# Replacements in an antibody Fv against a Brugia timori SH2 domain-containing protein

Target, an SH2 domain-containing protein from Brugia timori (possibly a single domain of it): MSRDETDALLNARGVNGDYLVRDSESNPGDYSISLKAAGRNKHFWVQVDTTNKSFKIGTRTFVTMDDLLKHYMASPIYTNDKTNERLFLIKPLPR

Starting Fv, numbered sequentially along each chain: VH: DVQLQQSGAELVRPGASVKLSCKASGYTSTRLNIHWVKQTPVHGLEWIGAINVNKGKAAYSQKFKGKATKTADKSSSTAYMELRSLTSEDSAVYYCTIIQFSPPGFQYWGQGTLVTVSS VL: DIVMTQSPKSMSMSVGERVTLSCKASENIQNQLSWYQQKPEQSPKLLIYGASTRYTGVPDRFTGSGSATDFTLTLSSVQAEDLADYYCGQYFDDPFTFGAGTKLELK

Here is the predicted structure of the unmutated complex.
Amino acid sequence: MSRDETDALLNARGVNGDYLVRDSESNPGDYSISLKAAGRNKHFWVQVDTTNKSFKIGTRTFVTMDDLLKHYMASPIYTNDKTNERLFLIKPLPR
Amino acid sequence: DVQLQQSGAELVRPGASVKLSCKASGYTSTRLNIHWVKQTPVHGLEWIGAINVNKGKAAYSQKFKGKATKTADKSSSTAYMELRSLTSEDSAVYYCTIIQFSPPGFQYWGQGTLVTVSS
Amino acid sequence: DIVMTQSPKSMSMSVGERVTLSCKASENIQNQLSWYQQKPEQSPKLLIYGASTRYTGVPDRFTGSGSATDFTLTLSSVQAEDLADYYCGQYFDDPFTFGAGTKLELK
Repeated sequence: MSRDETDALLNARGVNGDYLVRDSESNPGDYSISLKAAGRNKHFWVQVDTTNKSFKIGTRTFVTMDDLLKHYMASPIYTNDKTNERLFLIKPLPR
Repeated sequence: DVQLQQSGAELVRPGASVKLSCKASGYTSTRLNIHWVKQTPVHGLEWIGAINVNKGKAAYSQKFKGKATKTADKSSSTAYMELRSLTSEDSAVYYCTIIQFSPPGFQYWGQGTLVTVSS
Repeated sequence: DIVMTQSPKSMSMSVGERVTLSCKASENIQNQLSWYQQKPEQSPKLLIYGASTRYTGVPDRFTGSGSATDFTLTLSSVQAEDLADYYCGQYFDDPFTFGAGTKLELK
């Protein structure tokens, strides 16, 4: 599923905080987390480190994708200091 | 050490196609992802897409879908990019490059391939 | 897509002057920003990653700073060999995107 297809699906079926994990367009073999937001949807690069069997996003490293997702359900995955906007992963978009 | 060797300059007519190559040497990872970047004076650097050389799986920037097709030959560690239906907007220097996460960034760049589309 | 906006478009400097280049991201990219130097007739070279960490072999007169959306590259004392185009790029969100560049020229 491409980024544009994901945006269309999130906009048609999602509510703010719904997310999808998809293959990264920018880096094959990695993932992207696509998040429905009030404005533009957000798309975060998740790098797979096959050597250390870990997942990297932003400044953080996680042992599993599940740990990564759980962390960003409890902590903001996106912030905007000018507007004080803070976004969390709330739930995966229903199939 | 990692090196990326690109194919030579191309002078082509509008409507034609061109196939560019990028050969990686000194890279031992099975996750060899070759990225392609277009450079023009007006737009600077533009990411086109990437291909995993071992699996042949490709990704494309939305802007370049339909324009570019990427293939790979894993036995020679070579990525290819075909640009089709060329116009003057496609005249550019095209780089292949590798991004890593430790340290992050596009660390290794090919020498660039100049494509000139002229009528 | 995250838009990277660089300023100024170009500048002329004398050797020894302090130079500050700006790069602004349209969305918060944390510190996932890199700076590249491209000298005439050469490929880009990685200078800075993680917004502020110098890549191997980069002179310490190059300093990257900033986070979130506002980033700067500072040369504390410009040298003749620093004549180049400078690009910022983000690797936080796919697709990866670059600024249009800043051309540094000598007077």

All structures and outcomes here are model predictions, and none has been tested by experiment.

## Trial 1: A to F at VH position 50

Replacing VH A50 with F in CDR-H2 lowered predicted affinity relative to the starting design. Alanine had only grazed target S26, and the variant could not be placed with confidence. A phenyl ring may have been too bulky beside this target loop.

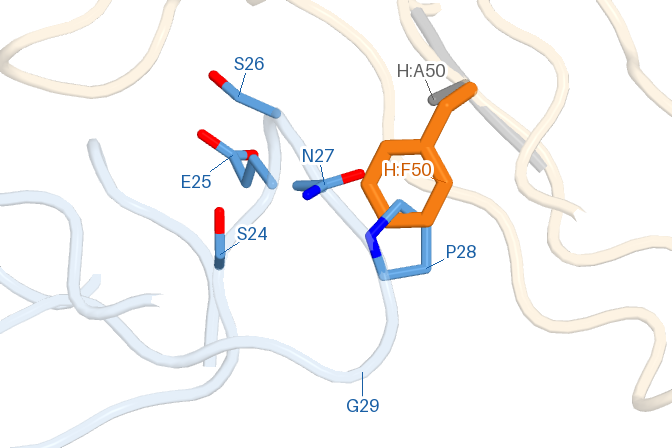
VH A50F overlaid on the earlier pose near target S24 to G29, with the old side chain gray, the new one orange and target residues blue. Throughout, dashed lines are the polar contacts of just the one model drawn; only those that persist from model to model count as bonds in the text.

## Trial 2: N to I at VH position 33

With I at VH 33 in CDR-H1, predicted affinity was about unchanged. Asparagine had hydrogen-bonded to the backbone of target P28. Isoleucine rested against target N27 and P28, while VH N52 took up a bond to the P28 backbone, perhaps compensating. The starting design remained the running best.

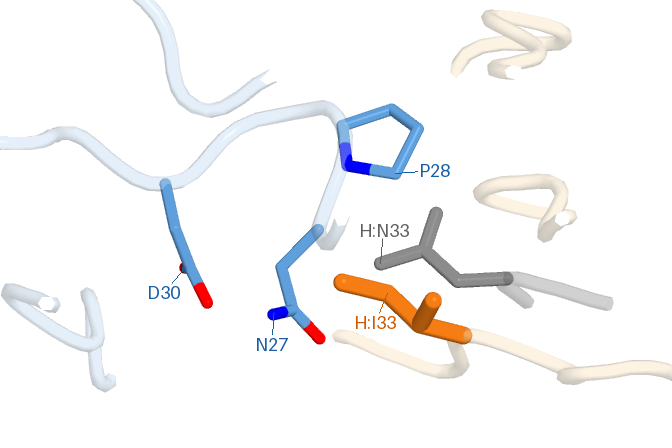
VH N33I with target N27, P28 and D30.

## Trial 3: P to N at VL position 95

Replacing VL P95 with N in CDR-L3 was predicted to stabilize the complex. Proline had scarcely reached target R3 and S26, whereas asparagine lay against the helical R3. Neighbouring VL D94 also gained a hydrogen bond to target S32, so removing proline's backbone constraint may have helped the loop settle. This became the running best.

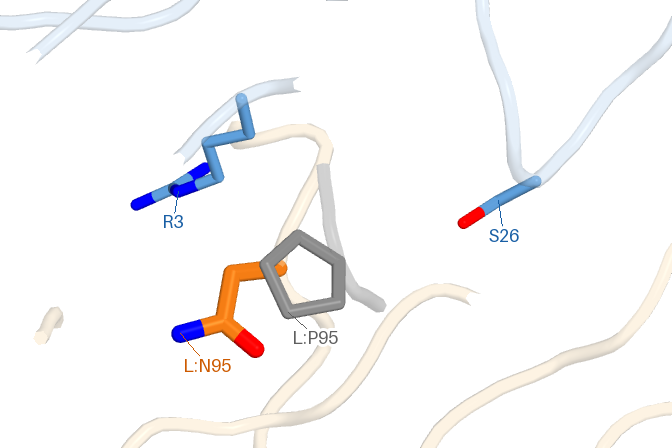
VL P95N with target R3 and S26.

## Trial 4: F to W at VH position 101

Tryptophan at VH 101 in CDR-H3 left the Fv about as likely to bind, by the model. Phenylalanine had leaned on target Q47 and V48, and the larger ring met Q47, D49 and K56. This strand surface apparently accommodated either aromatic. F101 stayed.

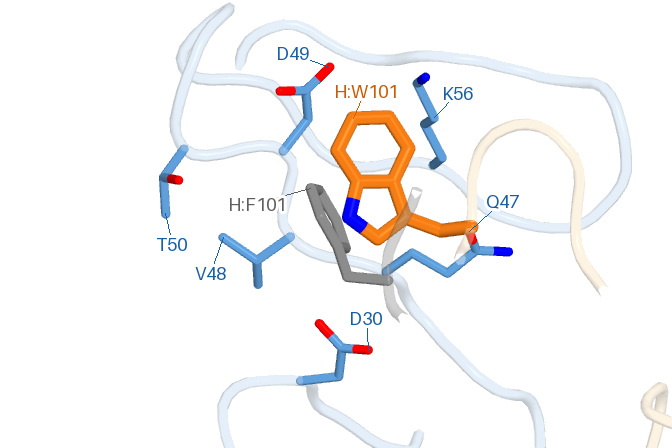
VH F101W with target Q47, V48, D49 and K56.

## Trial 5: Q to N at VL position 32

Shortening VL Q32 to N in CDR-L1 was predicted to destabilize the complex. Glutamine had packed against target G58 and hydrogen-bonded to its backbone. Asparagine, one methylene shorter, made only faint contact, suggesting a lack of reach. VH R31 gained a bond to the target V48 backbone, but the replacement was dropped.

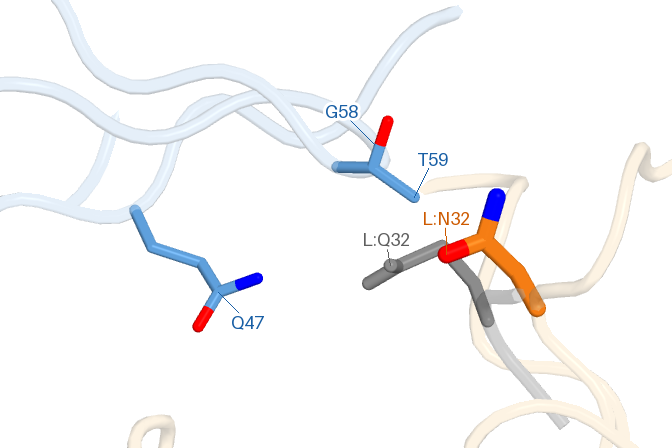
VL Q32N with target Q47, G58 and T59.

## Trial 6: D to H at VL position 94

Predicted affinity was far lower with H at VL 94 in CDR-L3. Aspartate had formed salt bridges with target R3 and R22 and a hydrogen bond with S32; the variant had no reliable pose. Histidine is larger and lacks the negative charge, which probably suited this arginine-lined site poorly.

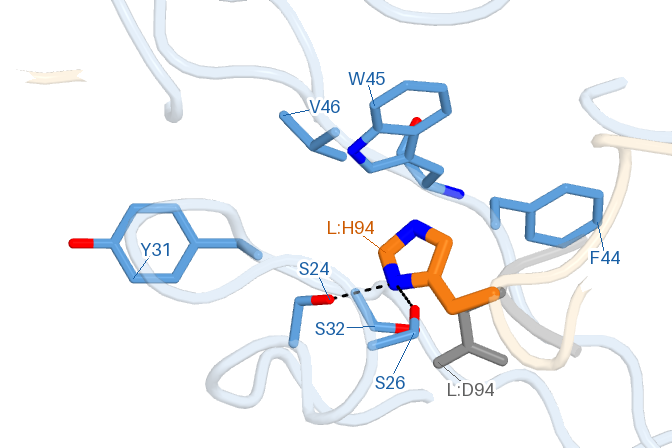
VL D94H with target S24, S26, S32, F44 and W45.

## Trial 7: D to W at VL position 94

Tryptophan at VL 94 made the Fv far less likely to bind, by the model. Again no trustworthy pose emerged, and an indole could not reproduce aspartate's salt bridges. Both replacements removed charge and added bulk, so the two effects could not be separated. D94 stayed.

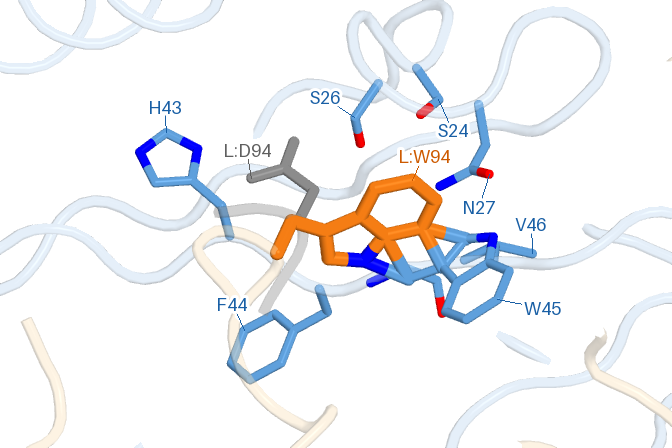
VL D94W with target S24, S26, H43, F44 and W45.

## Trial 8: N to E at VL position 95

Replacing VL N95 with E had little effect on predicted affinity. Glutamate still lay against target R3 but brought negative charge close to target E25. That repulsion may have offset new hydrogen bonds from VH R31 to the target V48 backbone and from VH Q62 to target D4. N95 was retained.

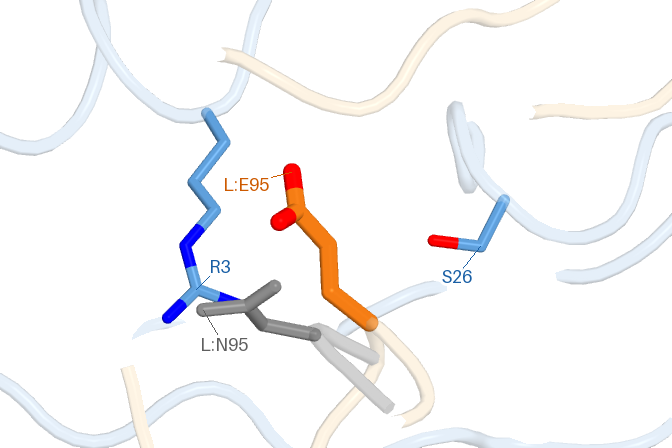
VL N95E with target R3 and S26.

## Trial 9: D to Y at VL position 93

Replacing VL D93 with Y in CDR-L3 was predicted to stabilize the complex greatly. Aspartate had formed salt bridges with target R3 and R40; tyrosine instead packed against target F44.

Elsewhere, VL D94 lost its bridge to target R3 but settled against H43, VH F101 reached target K56, and VH R31 bonded to the target V48 backbone. Aromatic packing and these adjustments seemingly outweighed the lost ion pairs, which often contribute little when exposed to water. This became the running best, carrying VL Y93 and N95.

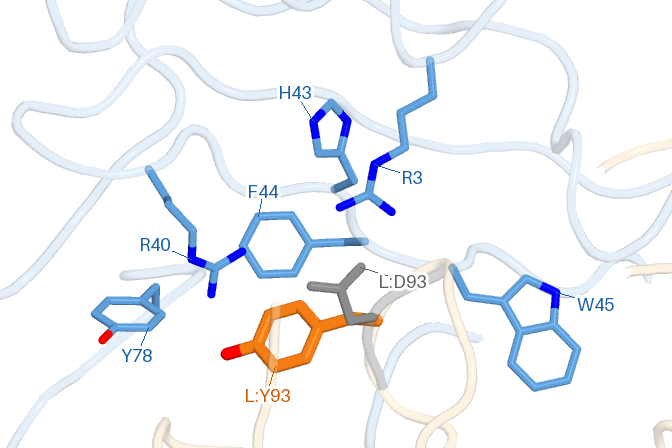
VL D93Y with target R3, R40, H43 and F44.

## Trial 10: Q to N at VL position 32

With VL Y93 now present, replacing VL Q32 with N again lowered predicted affinity. Asparagine kept the packing against target G58 this time, but not the backbone hydrogen bond. VL D94 regained its bridge to target R3, and VL F96 met target S26. The result again pointed to the value of glutamine's length, and Q32 stayed.

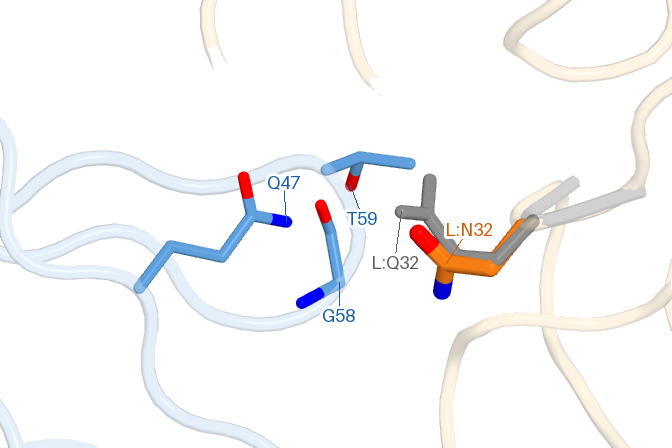
VL Q32N with target Q47, G58 and T59.

## Trial 11: Y to S at VL position 93

Serine at VL 93 gave far lower predicted affinity than the running best. The packing on target F44 disappeared, and the small side chain merely brushed target H43 and W45.

Contacts also lapsed between VH N33 and target P28, VH F101 and target D49, and VL Q30 and target T59. Polar contacts gained with target R3, E25 and N27 evidently did not compensate. The ring may have helped seat the whole interface, and Y93 stayed.

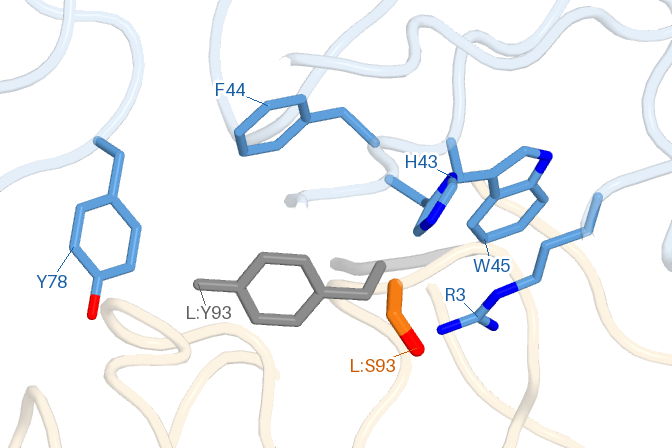
VL Y93S with target H43, F44 and W45.

## Trial 12: N to M at VH position 33

Methionine at VH 33 was predicted to destabilize the complex. Asparagine had both packed against target P28 and bonded to its backbone; methionine only packed, against N27 and P28. Isoleucine had lost the same bond without penalty in an earlier background, so the difference may have been methionine's flexibility or the absence of a substitute bond from VH N52. N33 stayed.

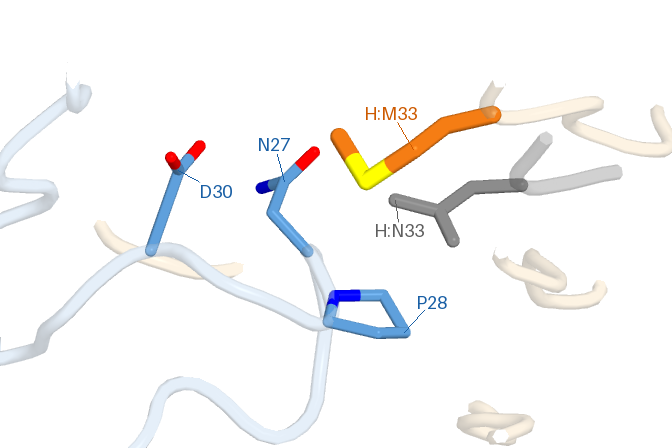
VH N33M with target N27, P28 and D30.

## Trial 13: R to T at VH position 31

By the model, the Fv was less likely to bind with T at VH 31 in CDR-H1. Arginine had formed a salt bridge with target D30, bonded to the backbones of P28 and V48, and lain against G29. Threonine kept only a slight touch on P28, presumably lacking the length and charge for the rest. R31 stayed.

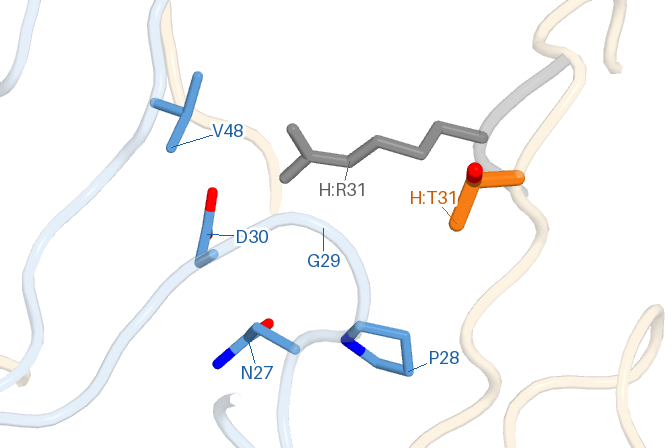
VH R31T with target P28, G29, D30 and V48.

## Trial 14: Y to Q at VL position 93

Predicted affinity fell when VL Y93 was replaced with Q. Glutamine traded the packing on target F44 for a hydrogen bond to target R40, and VH R31 lost its bond to the target V48 backbone. Aspartate, serine and glutamine had now all fared worse than tyrosine, suggesting that covering F44 mattered more than polar pairing. Y93 stayed.

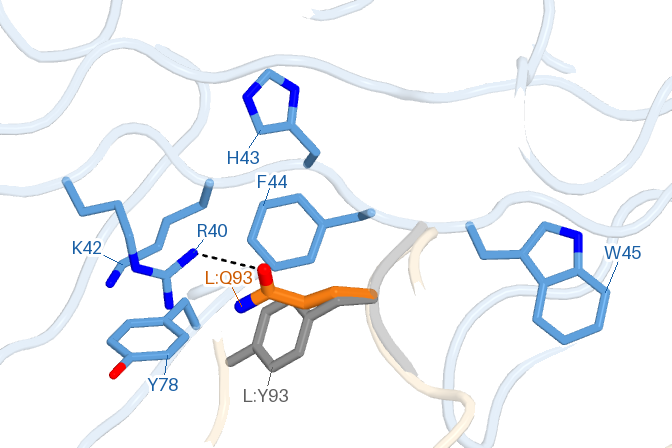
VL Y93Q with target R40 and F44.

## Trial 15: A to P at VH position 59

Proline at VH 59 in CDR-H2 gave much higher predicted affinity. Alanine had rested against target E25, but proline made no consistent target contact, and VH K65 lost a salt bridge to target D4. The contacts did not explain the gain, although proline may have stiffened the backbone in a favorable shape. The replacement was kept.

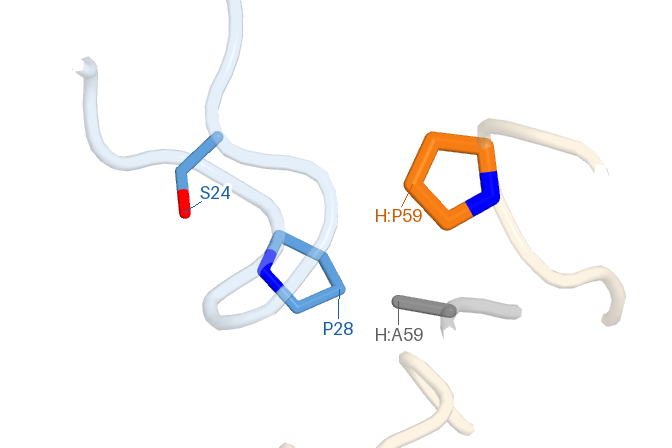
VH A59P near target S24 and P28, with the previous binder overlaid on the new pose.

## The final design

The overall best combined VL P to N at position 95, VL D to Y at position 93 and VH A to P at position 59. Its predicted affinity was far higher than the starting design's, and its interface was modelled with confidence.

Final Fv: VH: DVQLQQSGAELVRPGASVKLSCKASGYTSTRLNIHWVKQTPVHGLEWIGAINVNKGKAPYSQKFKGKATKTADKSSSTAYMELRSLTSEDSAVYYCTIIQFSPPGFQYWGQGTLVTVSS VL: DIVMTQSPKSMSMSVGERVTLSCKASENIQNQLSWYQQKPEQSPKLLIYGASTRYTGVPDRFTGSGSATDFTLTLSSVQAEDLADYYCGQYFYDNFTFGAGTKLELK

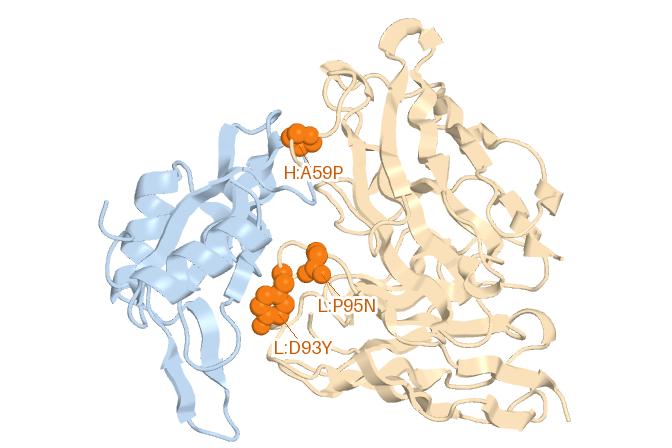
The final complex, with the target pale blue, the binder pale orange and side chains that differ from the start as orange spheres.

## What this target wants from a binder

The predictions favored a CDR-L3 that paired a small acid with an aromatic neighbour. VL D94 engaged target R22, S24 and S32, while VL Y93 joined F92 against target F44. VL N95 met target R3, where glutamate did about as well and proline worse. VL Y91 and F96 and VH I99 covered target W45, though they were never varied.

Around this core, the predictions favored a long, positive side chain at VH 31 for target D30, and glutamine's reach at VL 32 for target G58. VH 33 accepted asparagine or isoleucine beside target P28, and VH 101 accepted either phenylalanine or tryptophan along target Q47. Proline was favored at VH 59 without a steady contact of its own.

The model disfavored bulky, uncharged rings at VL 94, polar side chains without a ring at VL 93, shorter side chains at VL 32 and VH 31, methionine at VH 33 and phenylalanine at VH 50.